# An antibody Fv against a TfoX/Sxy family protein

## The starting design

The starting design was an antibody Fv set against a largely helical surface of a TfoX/Sxy family protein from Alphaproteobacteria. Everything said here about structure and binding comes from computational prediction, not measurement. Residues are numbered sequentially along each chain, without an antibody numbering scheme.

Target: MTRIRDLLNLGPVMENRLAEVDITTAEQLARVGVVEAYARLKFAFGAAITLNALYAMEAAIEGLDWRELPDERKRELREAASATSLAGATTARSEPKA

Starting design: VH: EVQLVESGGGLVKPGGSLKLSCTASGFTFSTSSMSWVRQTPEKRLEWVAFIFAGGGLTYYPDTVKGRFTISRDNAENTLYLQMSSLKSEDTAIYYCARDSFSEGTYWGLGTTLTVSS VL: DIQMTQSPSSLSASLGGRVTITCKASQDIKKNVAWYQHKPGKGPRLLIHYTNRLQPGIPSRFSGSGSGRDYSFSISNLEPEDVATYYCLQYNNQDSFGAGTKLELK

Modelled complex:
Amino acid sequence: MTRIRDLLNLGPVMENRLAEVDITTAEQLARVGVVEAYARLKFAFGAAITLNALYAMEAAIEGLDWRELPDERKRELREAASATSLAGATTARSEPKA
Amino acid sequence: EVQLVESGGGLVKPGGSLKLSCTASGFTFSTSSMSWVRQTPEKRLEWVAFIFAGGGLTYYPDTVKGRFTISRDNAENTLYLQMSSLKSEDTAIYYCARDSFSEGTYWGLGTTLTVSS
Amino acid sequence: DIQMTQSPSSLSASLGGRVTITCKASQDIKKNVAWYQHKPGKGPRLLIHYTNRLQPGIPSRFSGSGSGRDYSFSISNLEPEDVATYYCLQYNNQDSFGAGTKLELK
């Protein structure tokens, strides 16, 4: 078992936020995927969550420093995050308390 | 368009070893976390290994920990499962999977391992 | 280890009908449950994750609910293409699957 705070790019603050949206281990973060994790975080914390959180999580899964994540990869993540958020809002039941 | 093709299955005696391979195409392998999952003769599904996209972190259930090793070669788009100290309970169809809820789930057709005592 | 007790092991139901499958976890899994459909000769297909989030392209006649240790999956308005084996998966801590439920029509 690997703690979220032990991943590159992620620390205790992100670990605590992910735990509030039911993601508590590094394995679970990778399984859920960073786009879904970001959607949960954005729903729960609003403006406090920026796209840098999405990039930091993906870079952690890939084993990269977040500053080395290519711009094209960032664009792909942004597009996926937009598509997933819309699909979740239109096809899934509501989640009033995450 | 996504394809995952497992190979390397066969008949092995208890205590033996075998290495499975899985070749991937139709998606960016190097940024995808990957799994091995097996289906027993009783049709149960069991997760047996997980590896991060970067390859630095691996996870196993207690039933195979110490006996199975997952690895990847991102340059060759290939996932591996090295199995040793095989038991009759390891008899199963072994699936290679890209199992991320965000990217969608895709599993191959499987390769069969039979461990006959 | 988190054990998932899935019920029932098999179901027979009529076209247009409704079925419900349950999974009970050995401990709180914090809504981290997914539901898979598995047909012979194909890999499993993810239908639902995080209790009730449908994957893109999955019809709304599939649904999920639950919390804590107790989770349910339902299919309404059954169609012939729904003949399959269904599995729950917990991914709260190390994956584990339920034993499966074989759905047949009639």

Heavy CDR2 lay across target A26, E27, A30 and I61, while heavy CDR3 hydrogen-bonded to the backbone of target R31 and V32. The light chain covered target D22 and R40, and formed salt bridges from light R53 to target E36 and from light D95 to target R31.

## The CDR3 loops and light CDR2

Heavy F101Y was predicted to be strongly deleterious. The phenylalanine, in CDR3, had rested against target R31 and V32, with a backbone hydrogen bond to R31. The tyrosine design could not be placed reliably, so any penalty for burying its hydroxyl remained conjecture.

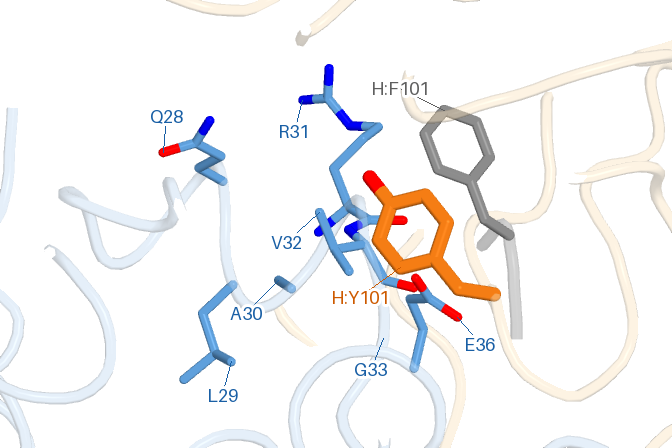
Heavy F101Y on the earlier pose near target R31 and V32, with the old side chain gray, the new one orange and target residues blue. In every panel, a dashed line is a polar contact in that particular model; the text counts only contacts that most of the models share.

With light Y50E, predicted binding was much weaker. This CDR2 tyrosine had contacted target D22 and R40 and hydrogen-bonded to D22. No dependable pose emerged for glutamate, which plausibly suffered from losing the ring and bringing negative charge near D22.

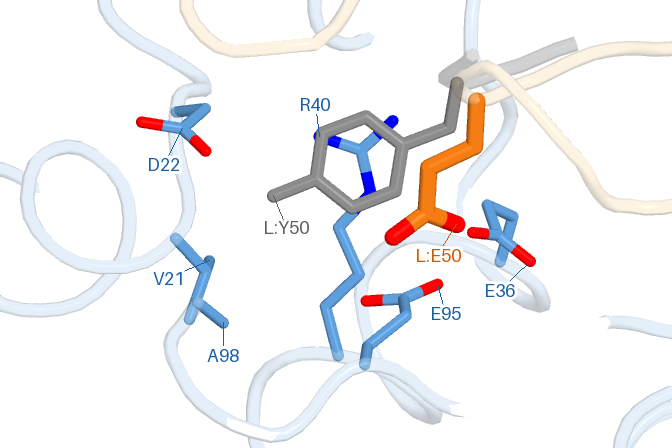
Light Y50E on the earlier pose, near target D22, E36 and R40.

Light N92K, in CDR3, was predicted to be neutral. Asparagine had only grazed target Q28, and lysine merely brushed target T25 and Q28, so the added charge apparently found no partner. The starting design remained the best so far.

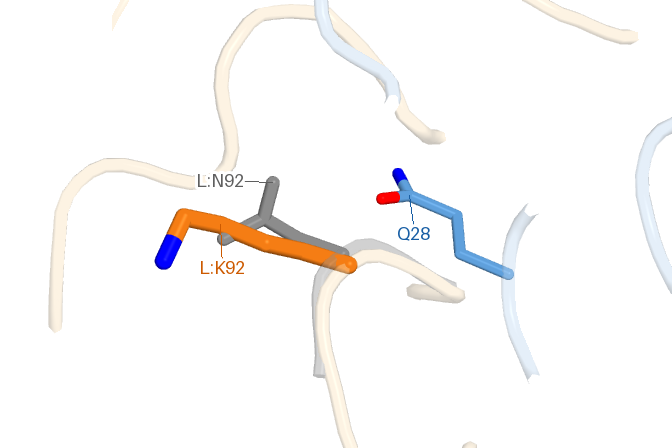
Light N92K beside target Q28.

Heavy S100N made predicted binding stronger and was carried forward. Both side chains only skimmed target A30 through G33, but the neighbors changed: heavy S102 gained contact with target V35, and heavy E103 formed a salt bridge with target R73. The benefit may have come indirectly, through the shape of CDR3.

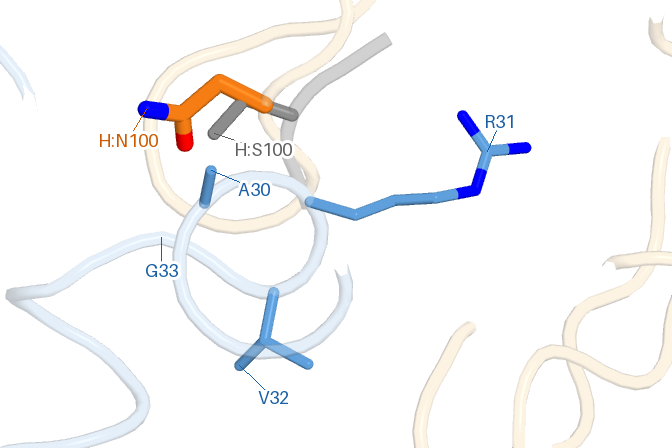
Heavy S100N alongside target A30, R31, V32 and G33.

Light Y91P was predicted to be highly deleterious against this new best. The CDR3 tyrosine had lain against target V32, its backbone hydrogen-bonded to target Q28. The proline design had no trustworthy placement; proline removes the aromatic ring and constrains the backbone, and either could have disrupted this contact.

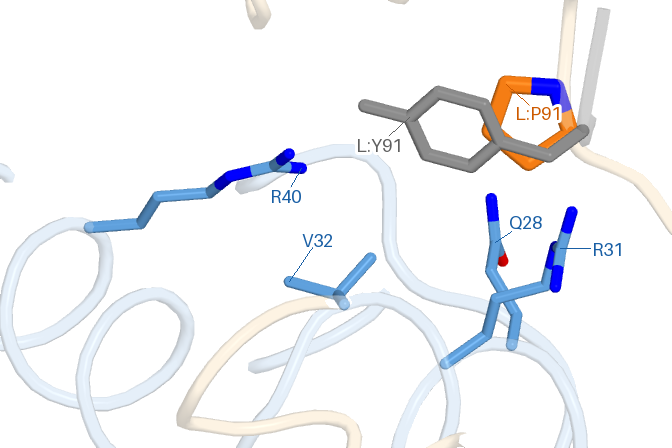
Light Y91P on the earlier pose, near target Q28, R31 and V32.

## The heavy-chain face

Predicted binding was essentially unchanged by heavy S33T in CDR1. Serine had been at the fringe of target A30 and I61, and threonine made firmer contact with A30. However, the backbone hydrogen bond from heavy G54 to target I61 disappeared, perhaps cancelling the gain. The mutation was not kept.

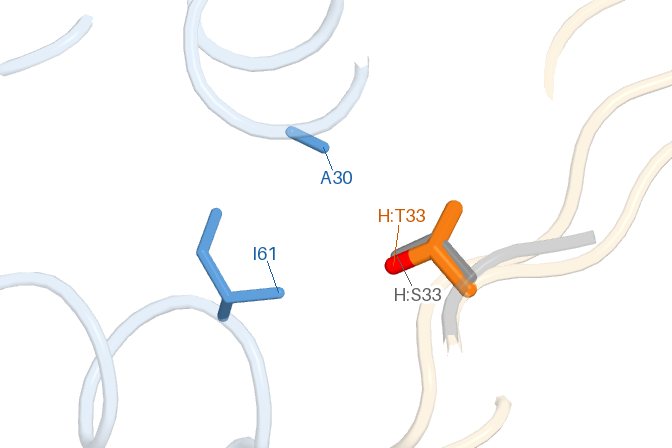
Heavy S33T near target A30 and I61.

Heavy Y59F, in CDR2, was predicted to be beneficial and joined the best design so far. Tyrosine had touched target T2 and E27 and hydrogen-bonded to T2; phenylalanine retained only E27. Light Y91 also gained contact with target R31. The hydrogen bond was evidently dispensable, though the contacts did not clearly explain the improvement.

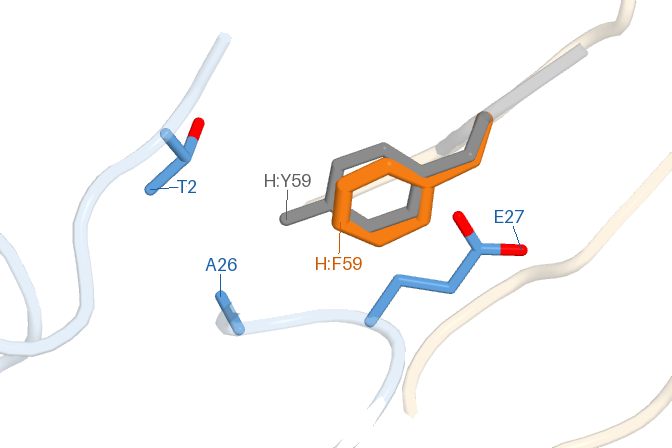
Heavy Y59F near target T2, A26 and E27.

Heavy F50N left predicted binding about the same and was set aside. The CDR2 phenylalanine had leaned on target E27 and A30, whereas asparagine made no consistent contact. This ring seemed to contribute little despite lying in the interface.

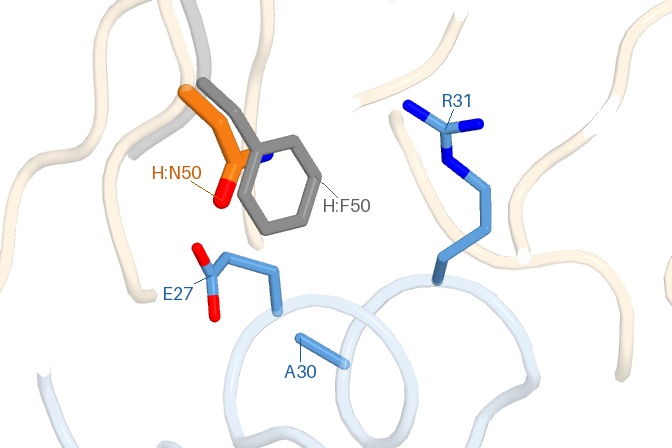
Heavy F50N facing target E27, A30 and R31.

The predicted effect of heavy D99A, in CDR3, was also neutral. Aspartate had formed a salt bridge with target R31, while alanine hardly reached A30 or R31. A new hydrogen bond from the light N92 backbone to target Q28 may have compensated, or the bridge may have been worth little. D99 stayed.

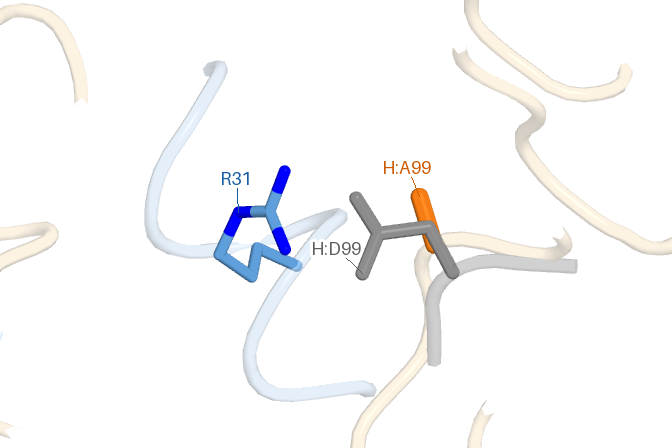
Heavy D99A beside target R31.

Heavy F52Y and heavy F101W, made together, gave stronger predicted binding, and both were retained. In CDR2, F52 had contacted target A26, A30 and I61. In a shifted pose, Y52 left A26, reached target E58 and E62, and hydrogen-bonded to E58. The backbones of heavy G54 and G56 now bonded to target E62, and heavy L57 met target E27. W101 covered target R31 and V32 as phenylalanine had, with its side chain now bonding to the R31 backbone. This design alone could not apportion the credit.

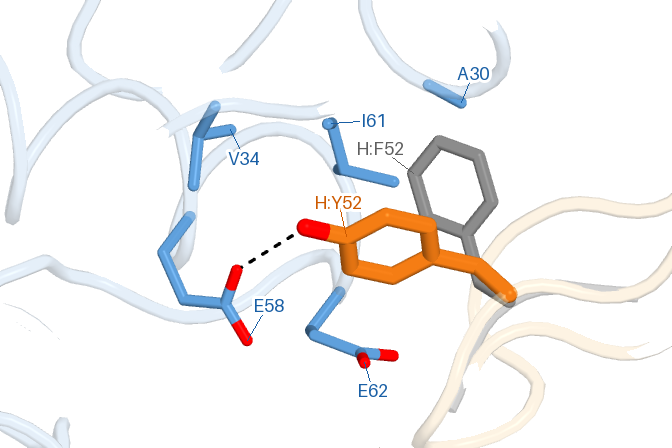
Heavy F52Y near target A30, E58, I61 and E62, with the old binder laid onto the new pose.

The reversion heavy Y52F made predicted binding far weaker than in the best design so far. The pose shifted again, and the ring moved to target L7, A26, A30 and I61. The hydrogen bond to target E58 was lost, as were those from heavy G54 and G56 to target E62. With heavy W101 present, the tyrosine hydroxyl therefore appeared to anchor the CDR2 arrangement.

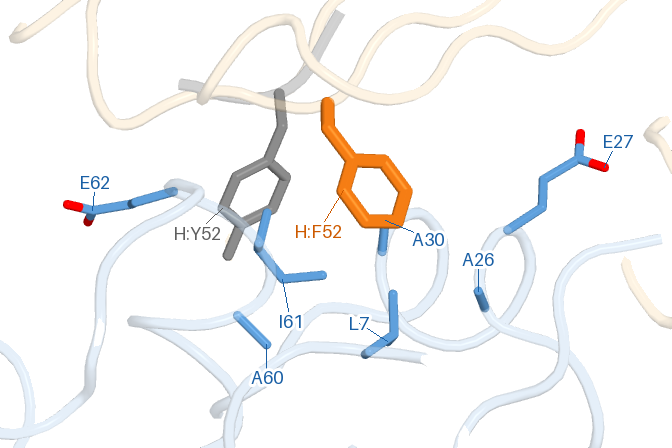
Heavy Y52F among target L7, A26, A30, I61 and E62.

The CDR2 pair heavy G55D and heavy F59R was predicted to be severely deleterious. G55 had sat at the edge of target E62, and F59 against target E27. No credible pose was found. Aspartate might have repelled E62 or strained the loop, and arginine might have replaced the ring poorly, but neither could be blamed separately.

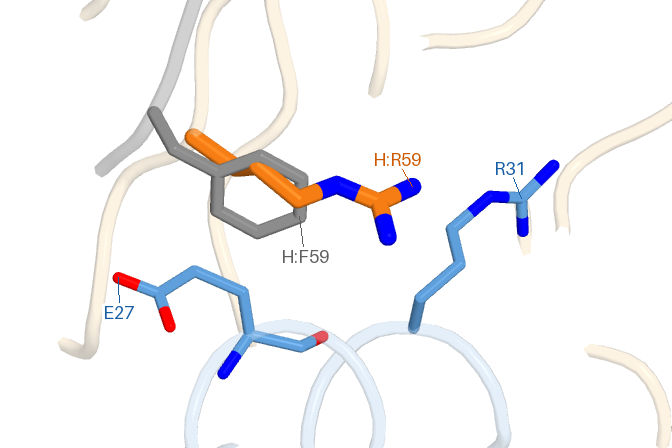
Heavy F59R on the earlier pose, near target E27 and R31.

## Aromatic and loop contacts on both chains

Combining heavy Y52W with light Y50N left predicted binding much weaker. The pose moved, and tryptophan settled against target L7, A26, A30, A60 and I61. The bond to target E58 was gone, along with those from heavy G54 and G56 to target E62. Light N50 still touched target R40, as tyrosine had. The resemblance to heavy Y52F pointed to the missing hydroxyl, although the light mutation may have contributed.

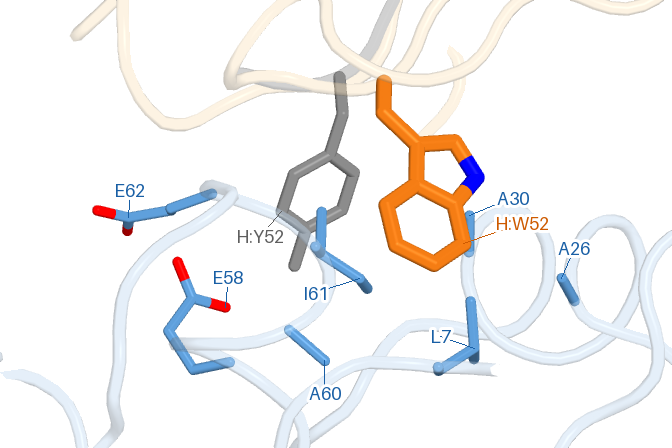
Heavy Y52W among target L7, A26, A30, E58 and I61.

For heavy W101E, the predicted effect was strongly deleterious. Tryptophan had covered target R31 and V32 and bonded to the R31 backbone; glutamate made only glancing contact with V32 and target E36. The heavy CDR2 bonds to target E62 vanished too. A charged group near E36 was probably a poor substitute for a broad, largely nonpolar ring.

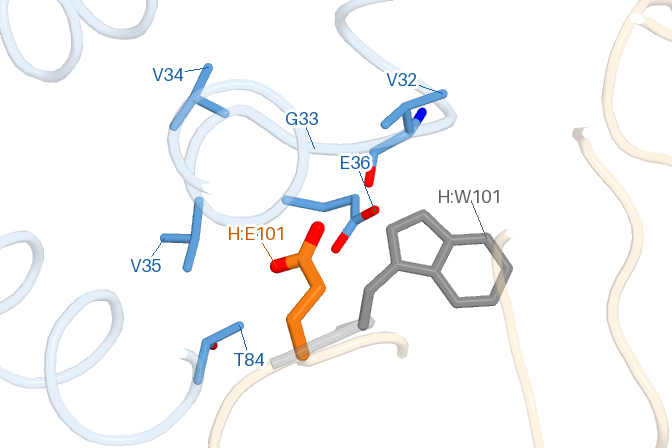
Heavy W101E near target V32 and E36, with the old binder laid onto the new pose.

Light Y50W was predicted to be beneficial and became part of the best design so far. By this stage the tyrosine contacted only target R40. Tryptophan spanned target V21, D22 and R40 and hydrogen-bonded to D22, while light H49 gained contact with target E36 and a hydrogen bond to R40. The larger ring's coverage seemed to outweigh the losses, which included the bonds from heavy W101 to the target R31 backbone and from light N32 to target R40.

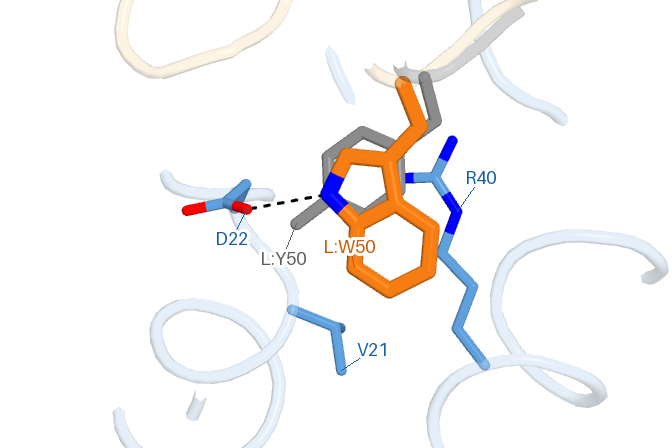
Light Y50W near target V21, D22 and R40, with the old binder laid onto the new pose.

Predicted binding became far weaker with heavy G54N. The glycine backbone had hydrogen-bonded to target E62, which asparagine only grazed. Heavy G56 also lost its bond to E62, and heavy L57 left target E27 and I61. This CDR2 turn may have needed glycine's small size or backbone freedom.

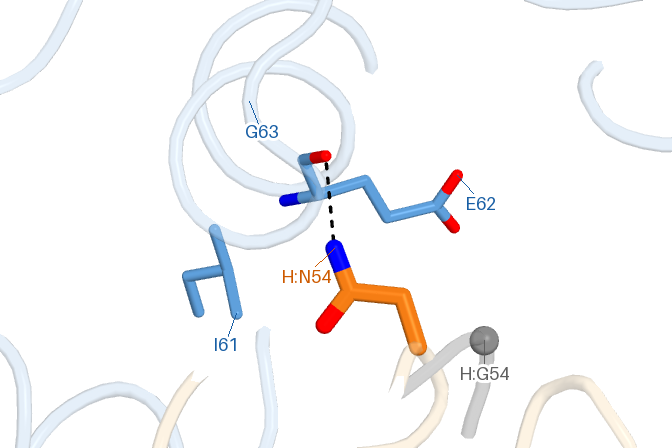
Heavy G54N near target I61, E62 and G63.

## What the target wants from a binder

The best design overall carried heavy F52Y, Y59F, S100N and F101W, plus light Y50W. Its interface was modelled with confidence, and its predicted binding was much stronger than that of the starting design.

Final design: VH: EVQLVESGGGLVKPGGSLKLSCTASGFTFSTSSMSWVRQTPEKRLEWVAFIYAGGGLTFYPDTVKGRFTISRDNAENTLYLQMSSLKSEDTAIYYCARDNWSEGTYWGLGTTLTVSS VL: DIQMTQSPSSLSASLGGRVTITCKASQDIKKNVAWYQHKPGKGPRLLIHWTNRLQPGIPSRFSGSGSGRDYSFSISNLEPEDVATYYCLQYNNQDSFGAGTKLELK

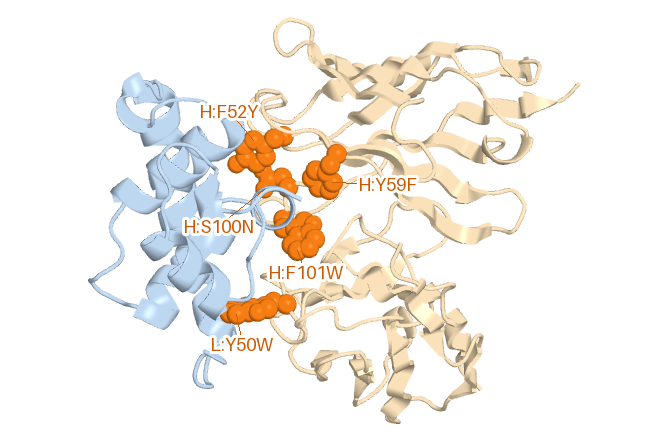
The final complex, with the target pale blue, the binder pale orange and side chains changed from the start as orange spheres.

The predictions favored three main contact areas. At target E58, I61 and E62, they favored tyrosine at heavy 52, its hydroxyl bonding to E58, and glycine at heavy 54, in a turn offering its backbone to E62. Over target R31 and V32, they favored tryptophan at heavy 101 alongside heavy Y52, with light Y91 retained; phenylalanine had served at heavy 101 in the earlier pose. At target V21, D22 and R40, they favored a large ring able to donate a hydrogen bond, with tryptophan the best residue tried at light 50.

Heavy N100 and F59 were also preferred, for less evident reasons. Heavy 33, 50 and 99 and light 92 each tolerated the one substitution tried, so a visible contact, even a salt bridge, did not guarantee a predicted contribution.

The predictions argued against glutamate in place of the rings at heavy 101 or light 50, both near acidic target residues. They also disfavored tyrosine at heavy 101, proline at light 91, asparagine at heavy 54, the pairing of heavy D55 with R59, and loss of the heavy Y52 hydroxyl once W101 was present.